# Side-chain replacements in an antibody Fv against an HPt domain

The surface covered by the starting antibody lay where two helices of the target ran into their adjoining loops. It offered small side chains, exposed backbone, a few leucines and an acidic loop residue. The target was an HPt domain-containing protein from Sphingomonadaceae.

Target sequence: MSGPDQKMEMLRERFHRRAASDRAEMVVALRQGDLPQLLRLAHGLAGIAAIFGYREVSVRASALEDGIERELDGTALADLGGALIAALDEVGGSSCDRRT

Starting Fv: VH: QVQLQESGGGLVQPRGSLKLSCAASGFTFSNSPMNWVRQAPGKGLEWVARIESESNSYATYYADSVRDRFTISRDDSQSMLYLQMNNLKTEDTGIYYCVRPSPFSPFEYWGQGTTLTVSS VL: DIQLTQSPSSLAVSAGEKVTMNCKSSQNLNPYDYTPPLLAWYRQKPGQSPKLLIYWASNRASGVPDRFTGSGSGTDFTLTISSVQAEDLAVYYCKQSRSGSTFGGGTKLEIK

Folding the sequences together gives this model.
Amino acid sequence: MSGPDQKMEMLRERFHRRAASDRAEMVVALRQGDLPQLLRLAHGLAGIAAIFGYREVSVRASALEDGIERELDGTALADLGGALIAALDEVGGSSCDRRT
Amino acid sequence: QVQLQESGGGLVQPRGSLKLSCAASGFTFSNSPMNWVRQAPGKGLEWVARIESESNSYATYYADSVRDRFTISRDDSQSMLYLQMNNLKTEDTGIYYCVRPSPFSPFEYWGQGTTLTVSS
Amino acid sequence: DIQLTQSPSSLAVSAGEKVTMNCKSSQNLNPYDYTPPLLAWYRQKPGQSPKLLIYWASNRASGVPDRFTGSGSGTDFTLTISSVQAEDLAVYYCKQSRSGSTFGGGTKLEIK
């Protein structure tokens, strides 16, 4: 591994820990109907997840962010939040060594 | 305060038509999806129709029992919700409620209802 | 279509007693097992419009007294009134929002 590759792997591992923490906070925020917290979590993930190749997380985070800003009802927001948490589970529960 | 006031109910013969109205105030009507829910005499509640806000392209949804006979519409400039009911049947008799969702439940705010009677 | 079955269809109790009523769904109402169930409870007093009591199975709506408690997940849900008051004379409906909107048939509560 070259130095740039090792640094990227360290940053990716840091993102994995953040994703696990954000997942836990998002479950709580959904149960409490805490829209400001859901928006903060979604906004942060939408901006950074794609950088590390987690496009599904970025897409779902953007969808939740848009849903909150468009004032979708709680049924739609629960579905969007659930989908984002499912995408986060692919990050937090995945051990993937398929480098290309 | 959220207020919803239905009007336009009355007595109609089978196969007749009637248009219900709902005047809304106390919230930004144009941002909110809206619903109609009905209740037959002595019976339970039945969702009838939903119309989305402009941001969701005013998409409409109907219960199977009213599809192709009822048309939900809205006028955001007047904060009005409508239900055009055609080819009415006796089973359409009941109280019709205008219903606004909240962020946590689609049916948080209800009007007082307007009564439709379909009878020969 | 998701069907909701409420039981009992009616009951009568004395003021101050505890009441429990049930709502059973034909399908799981949790979109994900880590999200809240999309089940609400409504109270309709005689001659009045329905009023939201509980959303997402267990969250009380604003202004709803503490004696009302919702519980359950998946397909089995319960509304409990810990100490019934005379004003609680009403029909209680559960409603699902997972796929469209469907109401249960109602439970009529009478006060002896």

Residues are numbered sequentially along each chain, not by an antibody convention. All structures and outcomes were computed, and none was measured in an assay. Each mutant was built from and compared with the reference, the best design up to that point.

## Isoleucine in place of light-chain Asp33

Light-chain Asp33, in CDR-L1, had no stable contact with the target. According to the prediction, the isoleucine mutant bound worse than the reference. It could not be placed reliably on the target, and the contacts offered no explanation.

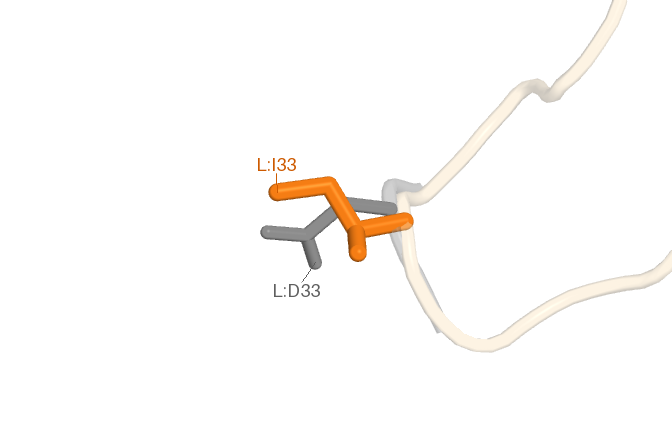
Isoleucine (orange) in place of light-chain Asp33 (gray), with no target residue (blue in these close-ups) near enough to draw. Dashes in these pictures mark polar contacts in a single prediction; the text counts only contacts that most of the models share.

## Aspartate in place of heavy-chain Asn31, tyrosine in place of light-chain Leu38

Heavy-chain Asn31, in CDR-H1, grazed target Glu71, while light-chain Leu38, in CDR-L1, rested against target Thr75. This pair of replacements gave much weaker predicted binding. No dependable complex emerged. The aspartate may have repelled the glutamate, or the tyrosine may have been too bulky, but their effects could not be separated.

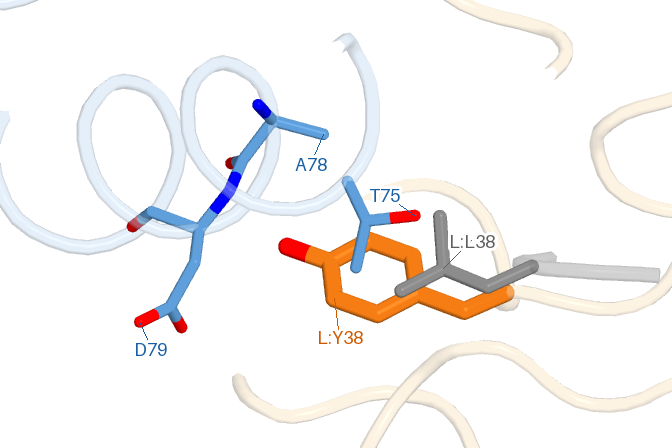
Tyrosine in place of light-chain Leu38, with target Thr75, Ala78 and Asp79.

## Glutamine in place of heavy-chain Asn56

Heavy-chain Asn56, in CDR-H2, brushed target Leu72. Modelled binding after the replacement was essentially unchanged. Glutamine made the same glancing contact, suggesting room for a longer amide at this edge but nothing to gain from it.

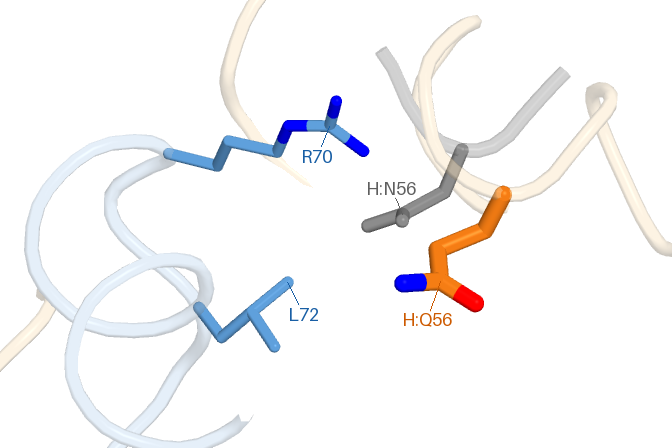
Glutamine in place of heavy-chain Asn56, with target Arg70 and Leu72.

## Isoleucine in place of light-chain Thr35

Light-chain Thr35, in CDR-L1, lightly touched target Leu30, Ala78 and Gly82. The prediction put the isoleucine mutant far below the reference, with no reliable binding position. Isoleucine keeps threonine's branching but is larger and lacks its hydroxyl, so it may have crowded the helices or disturbed the antibody loop.

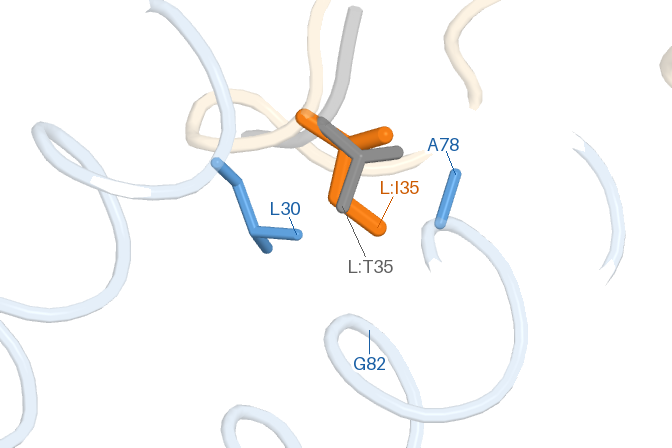
Isoleucine in place of light-chain Thr35, overlaid on the reference pose with target Leu30, Ala78 and Gly82.

## Tryptophan in place of heavy-chain Pro33, isoleucine in place of light-chain Leu38

Heavy-chain Pro33, in CDR-H1, made no lasting target contact, and light-chain Leu38 lay against target Thr75. The result was stronger predicted binding, and this mutant became the reference.

Isoleucine preserved the Thr75 contact and tryptophan reached target Asp73, although heavy-chain Arg50 lost its salt bridge to that aspartate. The broad indole ring plausibly covered surface that proline could not, but neither replacement was tested alone.

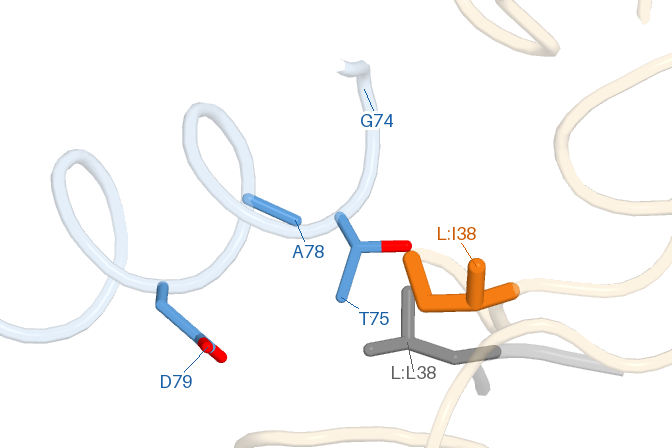
Isoleucine in place of light-chain Leu38, with target Gly74, Thr75, Ala78 and Asp79.

## Phenylalanine in place of light-chain Asn59

Light-chain Asn59, in CDR-L2, hydrogen-bonded to the backbone of target Arg31 and leaned on target Gln32. Computed binding after the replacement was greatly reduced, and the arrangement of the complex became uncertain. Phenylalanine's ring cannot replace that hydrogen bond, which probably helped fix the antibody at the end of the helix.

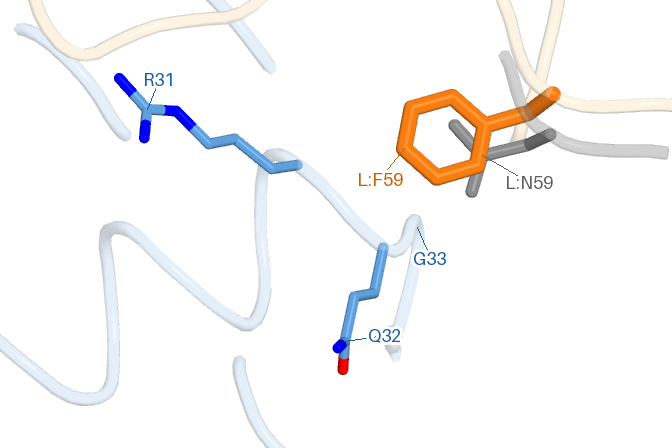
Phenylalanine in place of light-chain Asn59, with target Arg31, Gln32 and Gly33.

## Leucine in place of light-chain Tyr34, lysine in place of light-chain Asn59

Light-chain Tyr34, in CDR-L1, covered target Gly82 and Ile85 and hydrogen-bonded to the Gly82 backbone. Light-chain Asn59 still engaged target Arg31 and Gln32. According to the prediction, this mutant bound far worse than the reference. It had no trustworthy pose. Both replacements removed groups that bonded to target backbone, so either could have been responsible.

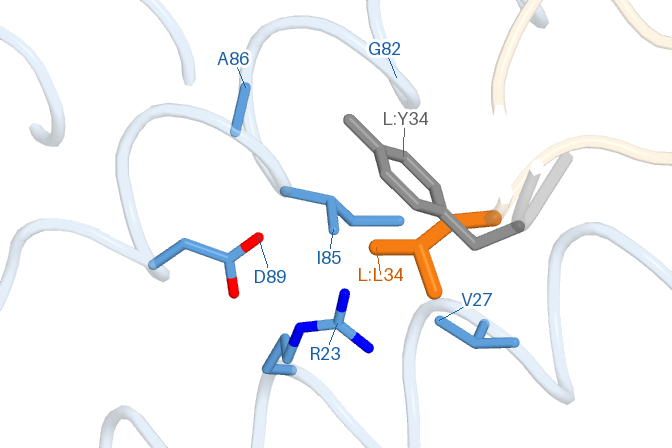
Leucine in place of light-chain Tyr34, overlaid on the reference pose with target Arg23, Val27, Gly82, Ile85, Ala86 and Asp89.

## Tyrosine in place of heavy-chain Trp33, arginine in place of heavy-chain Phe104

Heavy-chain Trp33 lay against target Asp73, and heavy-chain Phe104, in CDR-H3, against target Gly33 and Leu35. Together the replacements sharply weakened predicted binding. No convincing complex was obtained, leaving it unclear whether the smaller ring, the arginine or their combination was poorly accommodated.

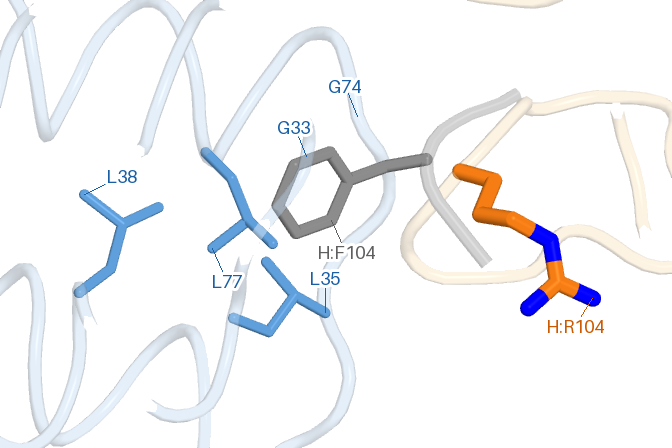
Arginine in place of heavy-chain Phe104, with target Gly33, Leu35, Leu38, Gly74 and Leu77.

## Lysine in place of heavy-chain Phe104

Heavy-chain Phe104, touching target Gly33 and Leu35, was next changed alone. Modelled binding improved, and the lysine mutant became the reference.

Lysine retained the Leu35 contact, presumably through its methylene groups. Nearby, heavy-chain Pro101 gained contact with target Asp73, and heavy-chain Pro103 with target Glu71. A slimmer side chain may have let CDR-H3 settle closer. Positive charge at this position was therefore unlikely to explain the preceding result by itself.

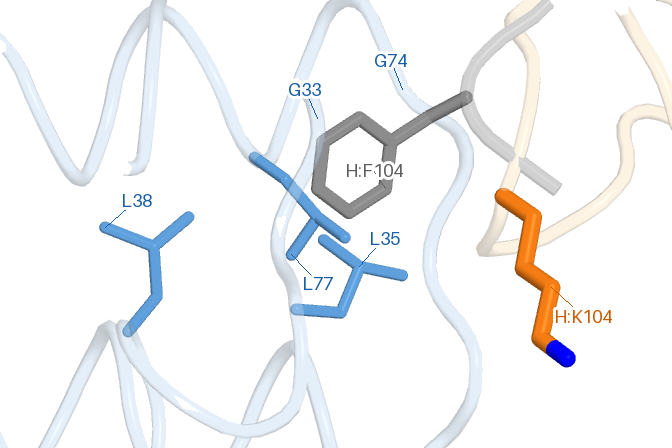
Lysine in place of heavy-chain Phe104, with target Gly33, Leu35, Leu38, Gly74 and Leu77.

## Isoleucine in place of light-chain Pro31

Light-chain Pro31, in CDR-L1, only skimmed target Asp79. The prediction placed the isoleucine mutant far above the reference, and it became the new reference.

Isoleucine packed against Asp79 and formed a backbone-to-backbone hydrogen bond with Thr100, at the end of the target's C-terminal tail. Light-chain Tyr34 also gained contact with target Arg98. Unlike proline, isoleucine has a backbone NH and allows more conformations, which may have helped the loop pair with the tail.

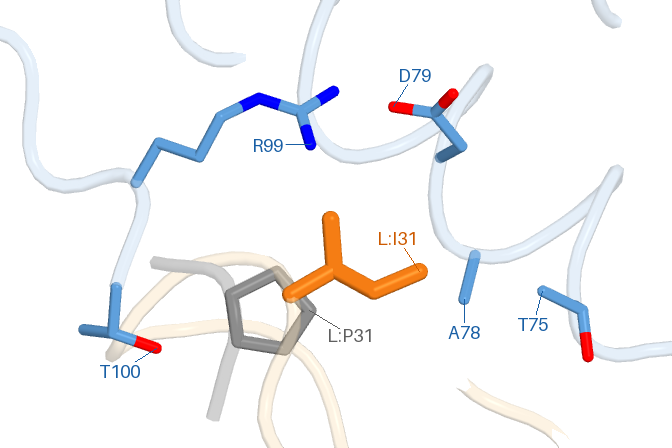
Isoleucine in place of light-chain Pro31, with target Thr75, Ala78, Asp79, Arg99 and Thr100.

## Glutamine in place of light-chain Asn28

Light-chain Asn28, in CDR-L1, hydrogen-bonded to target Thr100. The glutamine mutant was expected to bind about as well as the reference, which was retained. Glutamine made no persistent contact, and light-chain Tyr34 lost target Arg98, while light-chain Tyr32 gained target Asp79. The hydrogen bond appeared dispensable, or its loss was offset.

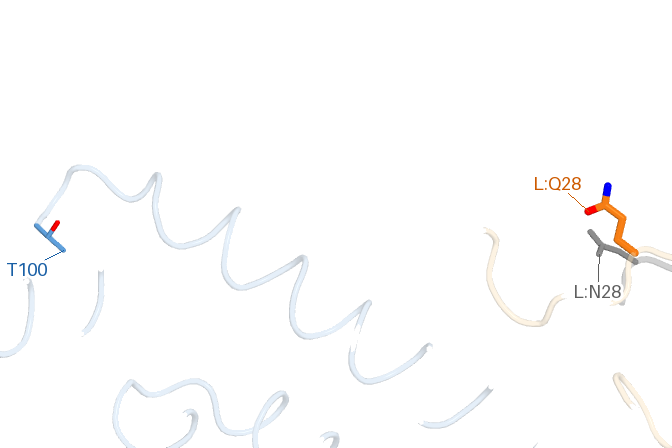
Glutamine in place of light-chain Asn28, with target Thr100.

## Arginine in place of light-chain Tyr34

Light-chain Tyr34 now spanned target Val27, Gly82, Ile85 and Arg98, keeping its hydrogen bond to the Gly82 backbone. Predicted binding after the replacement fell steeply.

Arginine touched target Val27 and formed a salt bridge with target Asp89, but also lay against the like-charged target Arg23. The Gly82 and Ile85 contacts were gone. The salt bridge apparently could not make up for losing a flat ring over the helix.

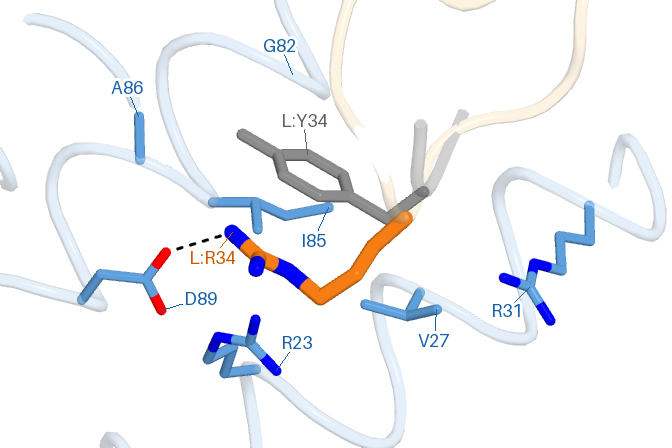
Arginine in place of light-chain Tyr34, with target Arg23, Val27, Arg31, Gly82, Ile85, Ala86 and Asp89.

## Glutamate in place of light-chain Asp33, glutamine in place of light-chain Arg98

In this reference, light-chain Asp33 held target Arg98 through packing, a salt bridge and a hydrogen bond between backbones. Light-chain Arg98, in CDR-L3, bonded to the backbone of target Thr100, despite lying near positively charged target Arg99. According to the prediction, the mutant bound much worse than the reference.

Its position on the target was unresolved. Although glutamate preserved the negative charge and glutamine removed a possible repulsion, either change in reach could have upset the hold on the tail.

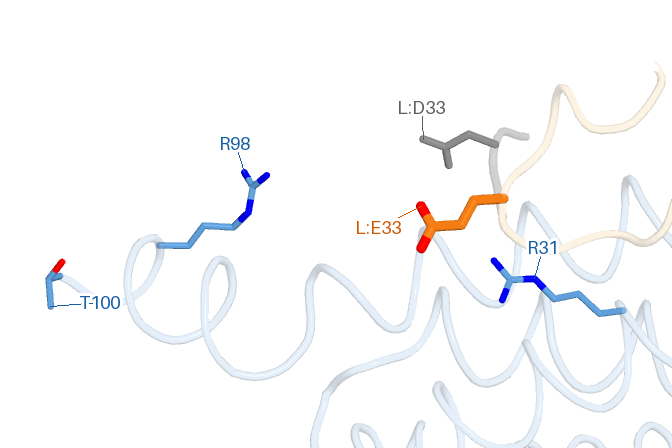
Glutamate in place of light-chain Asp33, with target Arg31, Arg98 and Thr100.

## Proline in place of heavy-chain Trp33, tyrosine in place of light-chain Arg98

Heavy-chain Trp33 now rested on target Leu72, while light-chain Arg98 bonded to target Thr100 near Arg99. The outcome was far weaker computed binding, without a credible pose. Restoring proline removed the indole, and tyrosine removed the guanidinium group beside the tail. Either loss may have mattered.

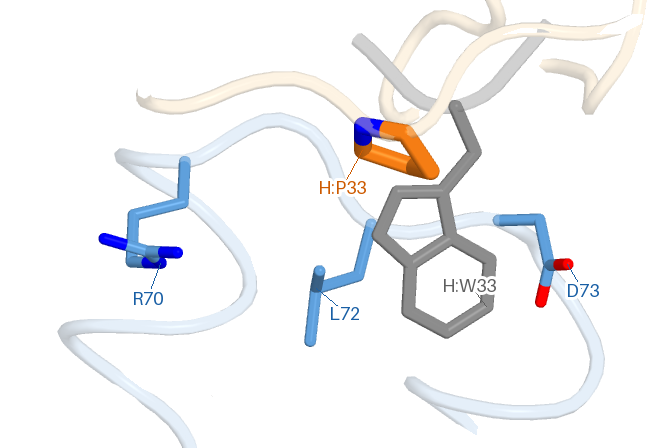
Proline in place of heavy-chain Trp33, with target Arg70, Leu72 and Asp73.

## Leucine in place of light-chain Tyr34

Light-chain Tyr34, with its contacts to target Val27, Gly82, Ile85 and Arg98, was changed to leucine alone. Modelled binding was greatly reduced, and no reliable complex formed. Hydrophobicity was apparently insufficient. Together with the arginine mutant, this suggested a need for tyrosine's ring, its hydroxyl or both.

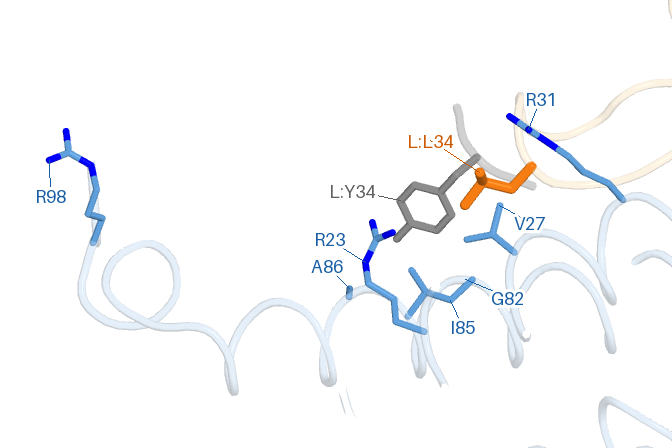
Leucine in place of light-chain Tyr34, with target Arg23, Val27, Arg31, Gly82, Ile85, Ala86 and Arg98.

## The final design and what the target favored

The best design carried heavy-chain Trp33 and Lys104 with light-chain Ile31 and Ile38. It had a confidently modelled interface and was predicted to bind far better than the starting Fv.

Final Fv: VH: QVQLQESGGGLVQPRGSLKLSCAASGFTFSNSWMNWVRQAPGKGLEWVARIESESNSYATYYADSVRDRFTISRDDSQSMLYLQMNNLKTEDTGIYYCVRPSPKSPFEYWGQGTTLTVSS VL: DIQLTQSPSSLAVSAGEKVTMNCKSSQNLNIYDYTPPILAWYRQKPGQSPKLLIYWASNRASGVPDRFTGSGSGTDFTLTISSVQAEDLAVYYCKQSRSGSTFGGGTKLEIK

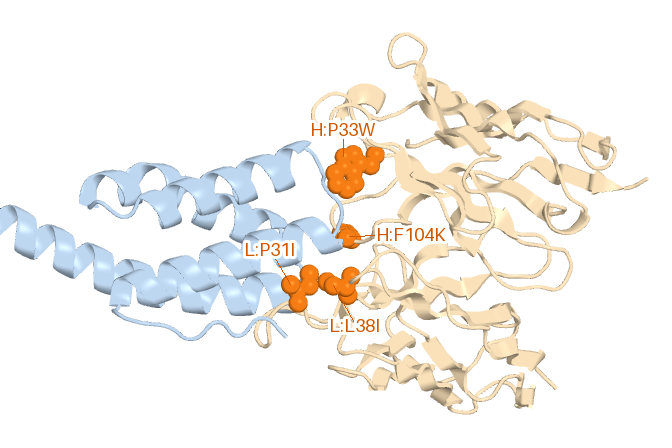
The final complex, with the target pale blue, the antibody pale orange and side chains differing from the start as orange spheres.

On the target helices, the predictions favored light-chain tyrosine at 34 over Gly82 and Ile85, a small threonine at 35, and an aliphatic side chain at 38 against Thr75. They also favored light-chain Asn59 bonding to target backbone. Light-chain Trp56 covered target Leu30, Gly33, Gly74 and Ala78, but was never varied.

At the target's tail, the predictions favored isoleucine over proline at light-chain 31. Keeping light-chain Asp33 and Arg98 was also favored, although the evidence for Arg98 came only from paired replacements.

The heavy chain covered the target from Arg70 to Gly74, and CDR-H3 also reached Leu35. Here the predictions favored lysine over phenylalanine at heavy-chain 104 and, less certainly, tryptophan at heavy-chain 33.

The predictions argued against arginine or leucine at light-chain 34, and against hydrophobic replacements for light-chain Asp33, Thr35 and Asn59. Longer amides at heavy-chain 56 and light-chain 28 brought no predicted gain.